User: The target is a DUF6916 domain-containing protein from Gammaproteobacteria.

Target sequence: MEKYNFETLSTLLGQTLRTRVDDTEVEVEILDVARTATHGDKWDAFALYLKHQNDDVMFNQGIYEFSHPELGTAQLFVSPNSHEELEIIFSRRIQPQSEQ

Starting nanobody, numbered sequentially along the chain: DVQLVESGGGLVQAGGSLRLSCAASGFTIDDYMMYWGRQAPGKGREWVSGINPYTGRIAYASSVKGRFTISRDNAKNTLYLQMNNLKPEDTALYYCARVDVEDNEVDQYWGQGTQVTVSS

Backbone model:
Amino acid sequence: MEKYNFETLSTLLGQTLRTRVDDTEVEVEILDVARTATHGDKWDAFALYLKHQNDDVMFNQGIYEFSHPELGTAQLFVSPNSHEELEIIFSRRIQPQSEQ
Amino acid sequence: DVQLVESGGGLVQAGGSLRLSCAASGFTIDDYMMYWGRQAPGKGREWVSGINPYTGRIAYASSVKGRFTISRDNAKNTLYLQMNNLKPEDTALYYCARVDVEDNEVDQYWGQGTQVTVSS
């Protein structure tokens, strides 16, 4: 989950993530990573855009498990933008430097 | 307190139209991801349409695209769903929801819903 961050995902555009919809394994392409309006001094916020072209698969809004060799496995909340395009919002509170 | 109150449902003939409203209190709807969902008797919940103010995106499930329009009125703090060319398969309890996503946690707030019944 820590590796699903703006900088790392931005290096992986065009690569694929694996997920499962019902009984079907689906590969989704990392289409884009963009900062959202919430991003700033207090929030590390961005949207991940994914694309798939499997006409037999319909994503719903909800939590799906994604995996990638470099990123590992994560449970992410997916919002469909269309049949083919998915949007995942990340919003992580920026904490002050941790005291050691 | 966060509250969502849906209204505007009813009985309508196939081909007809309805406009659903979701009055929100306890928060500003322009600040959160909001969506309409529905649940037909004996079936799971189905996402219908969503609006994301952080990205400016509006999206629809393929089953309703071209017939339904999501919108909001920030002055009234109200989310809308205009439903045109209704079909019997659109019969369901329609509810609006707010979604919070923070640090891999998802919190959702739902209203009680408003019933839409489409006769053939």

Expert: All structures and binding outcomes here are computer predictions, not measurements.

User: What does D103->N do in the binder's CDR3?

Expert: It gives a poorer predicted binder. D103 makes a backbone-to-backbone hydrogen bond with target S91 and also bonds to the backbone of target R93. The variant cannot be placed reliably, so its contacts are unknown, though a negative charge may be useful beside target R92 and R93. The starting design remains the parent.

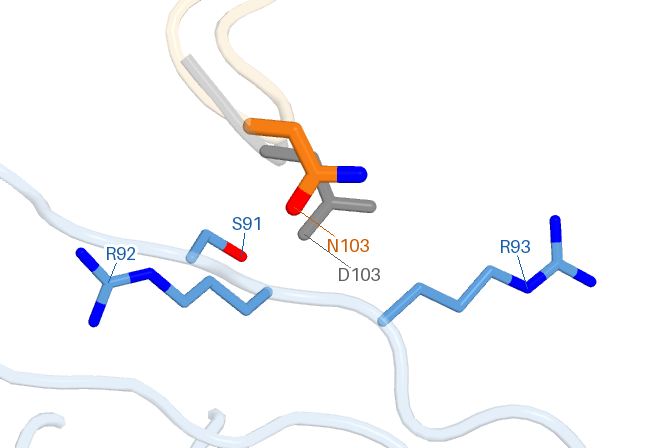
D103->N beside target S91, R92 and R93, with the old side chain gray, the new one orange and target residues blue. Here and below, any dashes link polar atoms that lie close in one sampled model; only those that persist from model to model count as bonds in the text.

User: What about Y35->S in CDR1 with V101->I in CDR3?

Expert: This variant is a better predicted binder and becomes the parent. Y35 rested against target Q61, whereas the small, polar S35 hydrogen-bonds to it. V101 only grazed the target, but the longer I101 packs against the hydrophobic strand residues F77 and I89 there. Binder W47 loses its hydrogen bond to target Q61, and binder Y54 its packing against target T36. Either mutation, or both, could account for the gain.

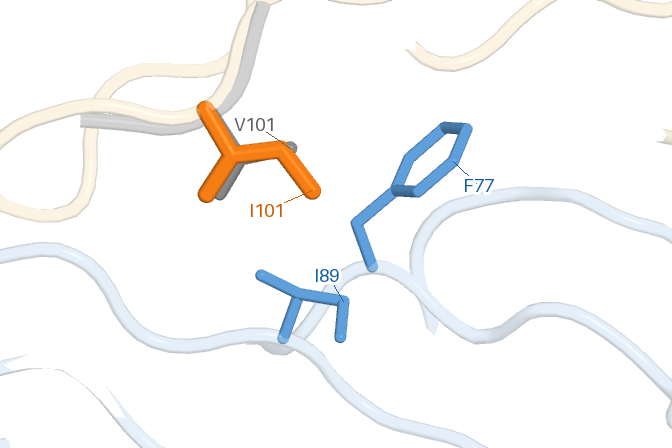
V101->I beside target F77 and I89.

User: And S35->Y together with N52->F in CDR2?

Expert: The pair makes a much poorer predicted binder. In the parent, S35 hydrogen-bonds to target Q61 and N52 to target E87. No dependable complex emerges for the variant. Phenylalanine cannot replace asparagine's bond to a carboxylate, which may contribute, but the two effects cannot be separated.

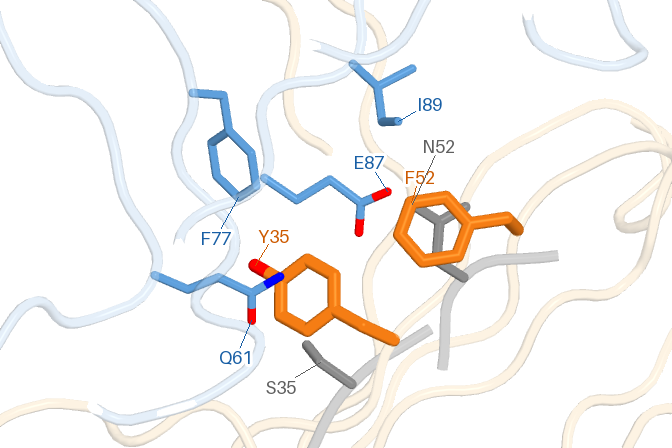
N52->F and S35->Y with target Q61, F77, E87 and I89.

User: Suppose S35->Y comes with P53->N instead.

Expert: That is a poorer predicted binder than the parent. Y35 trades the hydrogen bond to target Q61 for packing, and binder Y54 gains contact with target I89. Position 53 has no lasting contact before or after, so any effect of losing proline may come through the shape of CDR2.

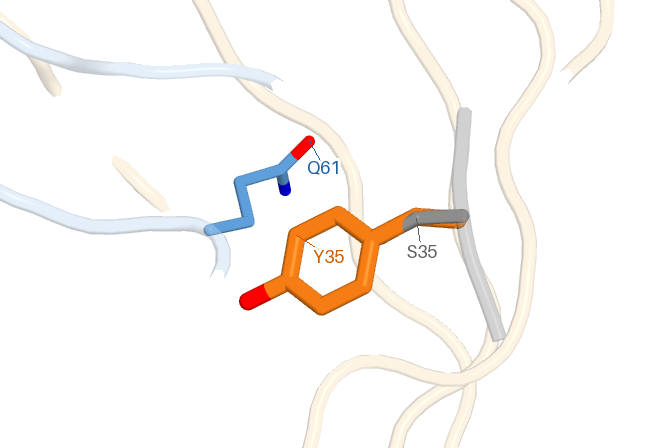
S35->Y next to target Q61.

User: How does R57->Y in CDR2 fare?

Expert: The result is a poorer predicted binder. Tyrosine keeps arginine's packing against target Y49 and N81 but cannot form its salt bridges to target E85 and E87. Although binder W47 gains packing with target N60, the acidic strand appears to favor a positive charge at 57.

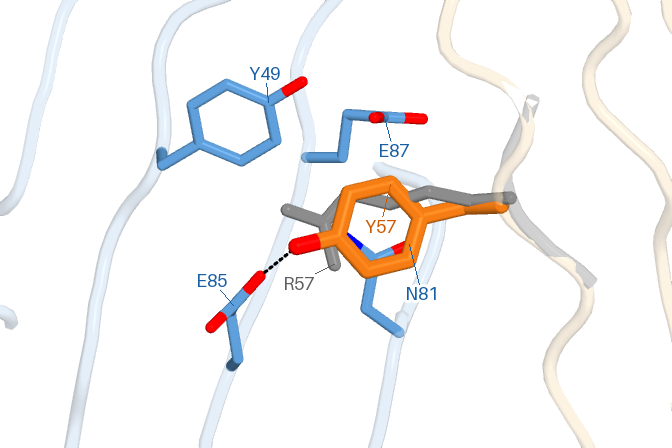
R57->Y among target Y49, N81, E85 and E87.

User: What happens with S35->Y plus Q108->E in CDR3?

Expert: Together they yield a poorer predicted binder. Y35 again lies against target Q61 without hydrogen-bonding, while binder W47 regains its bond to that residue. Q108 packed against target F77, but E108 hardly reaches it. A charge may be unwelcome by that ring, though either mutation could be responsible.

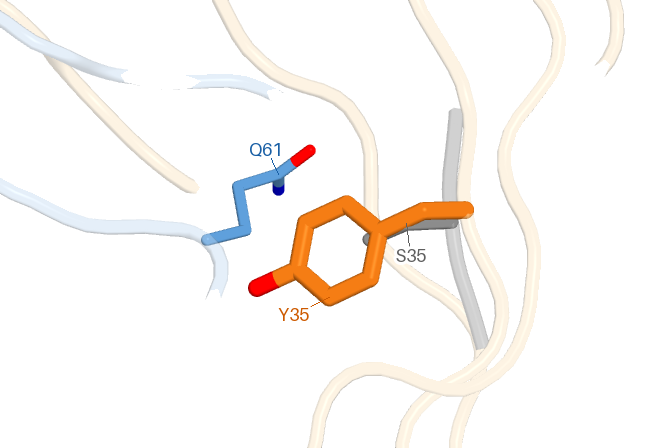
S35->Y shown with target Q61.

User: How about S35->E and D103->N?

Expert: This is a far poorer predicted binder. E35 only brushes target Q61, losing serine's hydrogen bond, while N103 keeps the bonds to the backbones of target S91 and R93. Elsewhere, hydrogen bonds from binder R45 to target N60 and binder N104 to target R92 disappear, as does binder Q108's packing against target F77. These scattered losses cannot be assigned to one mutation.

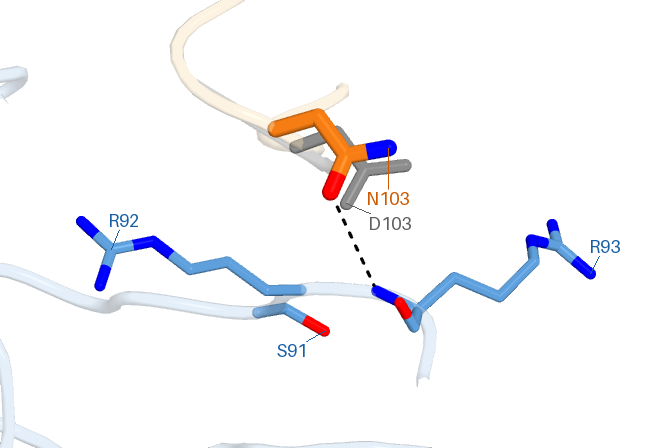
D103->N alongside target S91, R92 and R93.

User: What do T55->K in CDR2 and E102->L in CDR3 give?

Expert: They give a much poorer predicted binder. In the parent, T55 packs against and hydrogen-bonds to target E87, while E102 rests on target W43 and forms a salt bridge with target R93. The variant's placement is too uncertain to interpret. Leucine cannot keep that salt bridge, and lysine may be too long for threonine's spot despite its complementary charge.

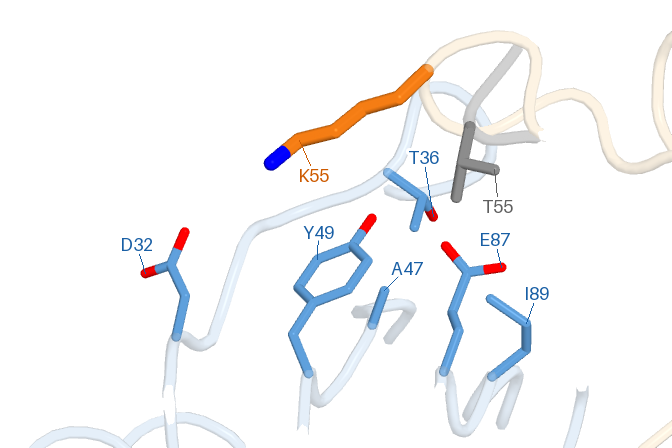
T55->K with target D32, T36, A47, Y49, E87 and I89.

User: And Y54->N in CDR2 combined with D103->G?

Expert: A far poorer predicted binder results. Both Y54 and N54 merely skim the target loop from T36 to T38. G103 retains the backbone bond to target S91 but loses the bond to target R93, and binder N104 comes away from target M1. Glycine removes the carboxylate and may loosen CDR3, though Y54->N could also contribute.

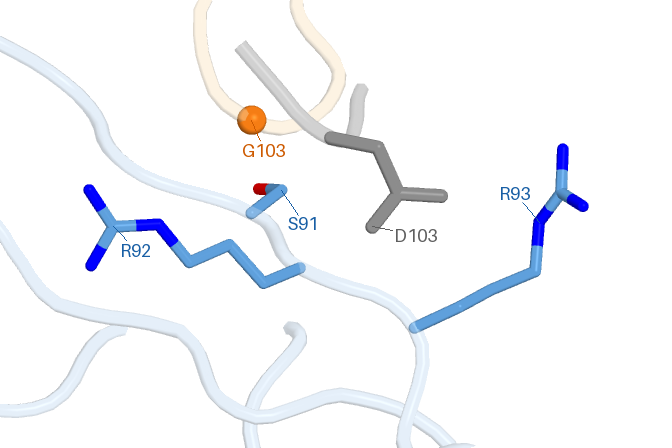
D103->G near target S91, R92 and R93.

User: What does R57->L do alone?

Expert: With leucine, the nanobody is a poorer predicted binder. L57 packs against target N81 and E87, without arginine's salt bridges or its contact with target Y49. Binder D103 and N104 also lose hydrogen bonds to target R93 and R92, respectively. As with tyrosine, packing seems an inadequate substitute for charge.

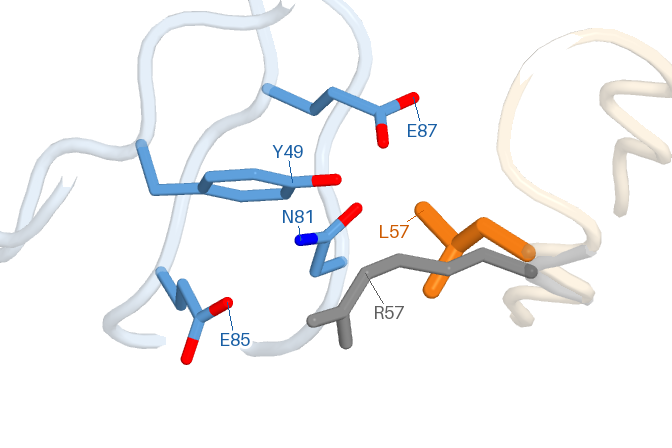
R57->L among target Y49, N81, E85 and E87.

User: What if R57->W is paired with E102->R?

Expert: The variant is a much poorer predicted binder. W57 lies against target S79, N81 and E87 and hydrogen-bonds to N81, but forms no salt bridges. R102 still touches target W43, yet now carries the same charge as target R93, glutamate's former partner. Hydrogen bonds to target N60 and R92 also vanish. Losing charge pairs at both sites plausibly explains the large drop.

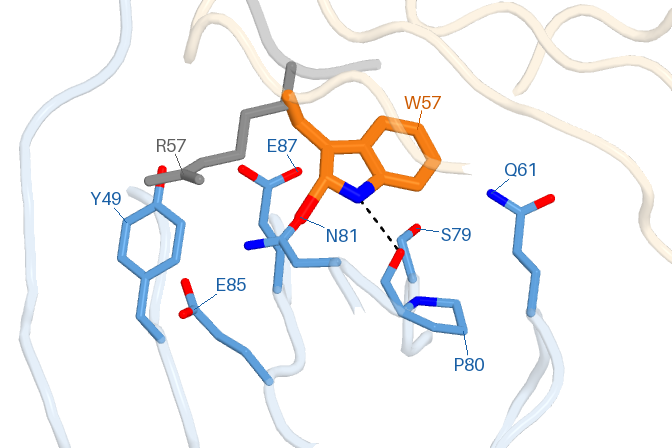
R57->W with target Y49, Q61, S79, P80, N81, E85 and E87.

User: How do R57->V and A59->H, both in CDR2, turn out?

Expert: Compared with the parent, this is a far poorer predicted binder. It has no trustworthy bound arrangement, so any explanation is tentative. Valine cannot supply arginine's salt bridges to target E85 and E87, and histidine may crowd the spot where A59 meets target N81.

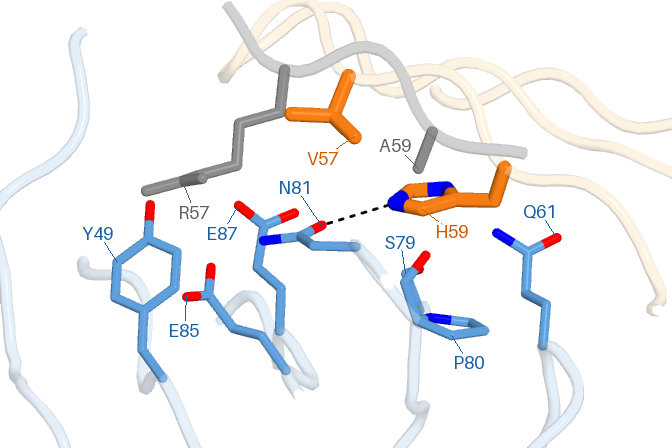
A59->H and R57->V with target residues including Y49, N81, E85 and E87.

User: What about D103->I?

Expert: Isoleucine here makes a much poorer predicted binder. It keeps the backbone bond to target S91 and packs against target R92, but loses the bond to target R93. Its neighbors suffer too: binder E102 loses its packing with target W43 and salt bridge to target R93, and binder N104 its bond to target R92. Binder Y54's added packing against target T36 and I89 does not compensate. A branched hydrophobic residue seems ill suited to this basic strand.

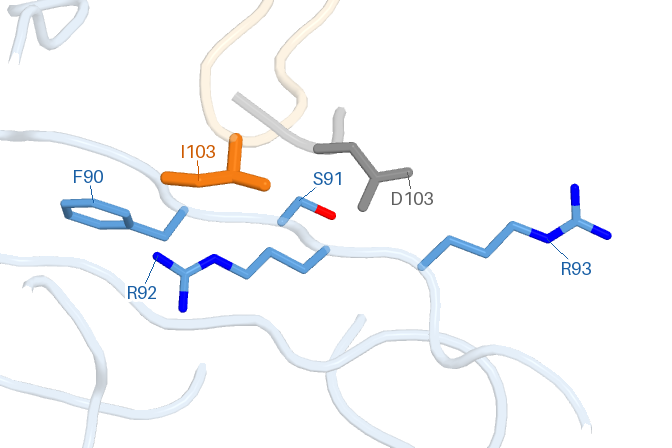
D103->I beside target F90, S91, R92 and R93.

User: And A59->L by itself?

Expert: It produces a far poorer predicted binder. Leucine touches target N81 as alanine did, but other contacts shift. Binder W47 and Y54 gain contacts, while binder R57 loses packing with target Y49, binder I101 loses it with target F77, and binder N104 loses its bond to target R92. The extra bulk may alter how the nanobody sits.

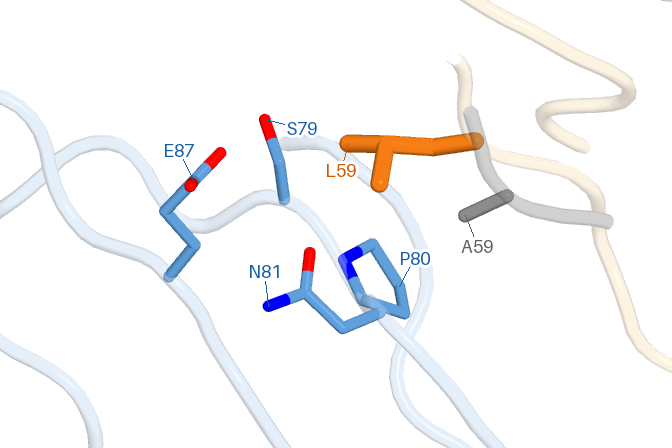
A59->L near target S79, P80, N81 and E87.

User: What is the effect of N52->R?

Expert: The nanobody becomes a much poorer predicted binder. R52 replaces asparagine's hydrogen bond to target E87 with a salt bridge, and bonds to target N81 and the backbones of target S79 and P80. However, binder T55 loses both its bond and its packing with target E87. The contacts do not fully explain the drop, but arginine may disturb a compact arrangement around that glutamate.

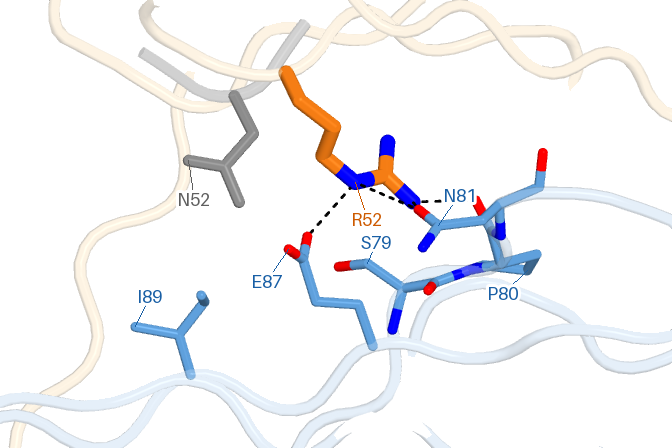
N52->R with target S79, P80, N81, E87 and I89.

User: How does S35->F do with N104->D in CDR3?

Expert: This pair gives a better predicted binder, and both mutations pass into the new parent. F35 packs against target Q61 in place of serine's hydrogen bond. D104 keeps the contact with target M1 and exchanges a hydrogen bond to target R92 for packing and a salt bridge. An acid plausibly suits that basic patch, but neither mutation can be credited alone.

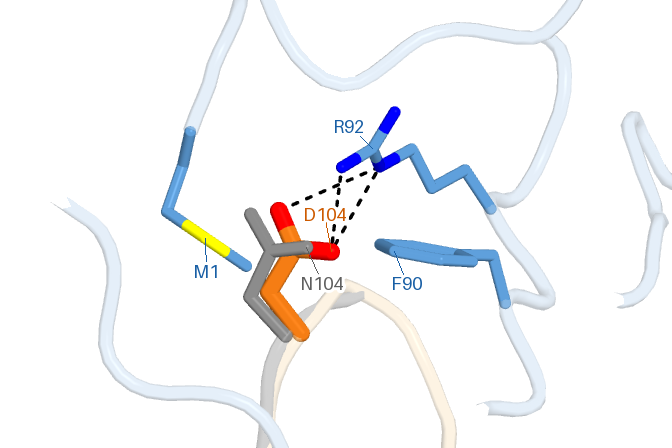
N104->D beside target M1, F90 and R92.

User: What does D100->R in CDR3 do?

Expert: It makes a better predicted binder and is carried forward. Neither aspartate nor arginine holds a stable target contact here, so the effect is probably indirect, perhaps through loop shape. Binder M33 gains packing against target F77, and binder F35 against target F77 and S79, while binder I101 loses its packing with target I89.

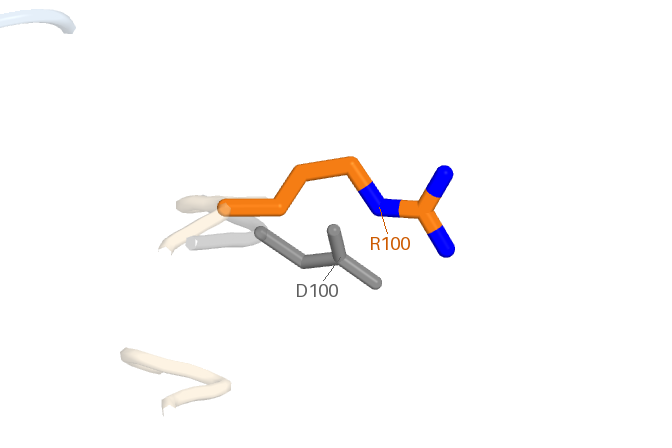
D100->R, with no target residue close enough to be drawn.

User: Which design is best overall?

Expert: The variant carrying Y35->F, D100->R, V101->I and N104->D relative to the start. It is a far better predicted binder than the starting nanobody, with a confidently modelled interface.

Its sequence: DVQLVESGGGLVQAGGSLRLSCAASGFTIDDYMMFWGRQAPGKGREWVSGINPYTGRIAYASSVKGRFTISRDNAKNTLYLQMNNLKPEDTALYYCARVRIEDDEVDQYWGQGTQVTVSS

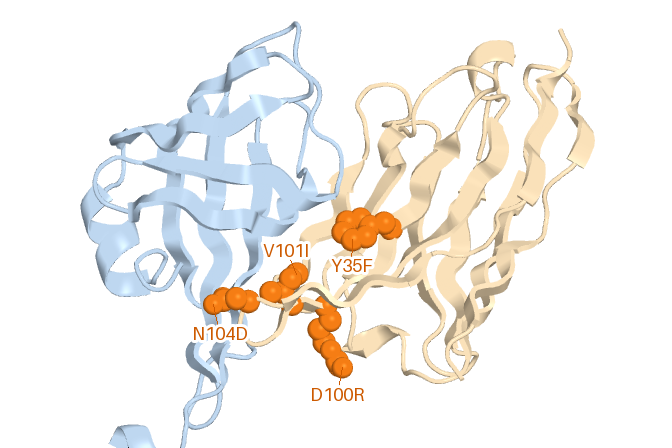
The whole final complex, with the target pale blue, the binder pale orange and side chains that differ from the start as orange spheres.

User: What does this target want from a binder?

Expert: The predictions favor matching two oppositely charged patches and covering a hydrophobic one. Target S91, R92 and R93 suit an acidic CDR3, with binder D103 pairing with the strand and D103 and D104 forming salt bridges, while binder E102 rests on target W43. Target E87 suits compact hydrogen-bonding residues at binder N52 and T55, plus the positive R57.

Around target F77 and I89, the predictions favor hydrophobic side chains: binder M33, F35, V99, I101 and V106. Framework R45, W47 and W110 hold the target loop at N60 and Q61. Binder position 59 does best small, and arginine is preferred to aspartate at 100 despite lacking a steady contact.

They argue against removing the charge at binder 57 or 103 and against adding bulk at 52 or 59, even when the larger side chain brings new contacts.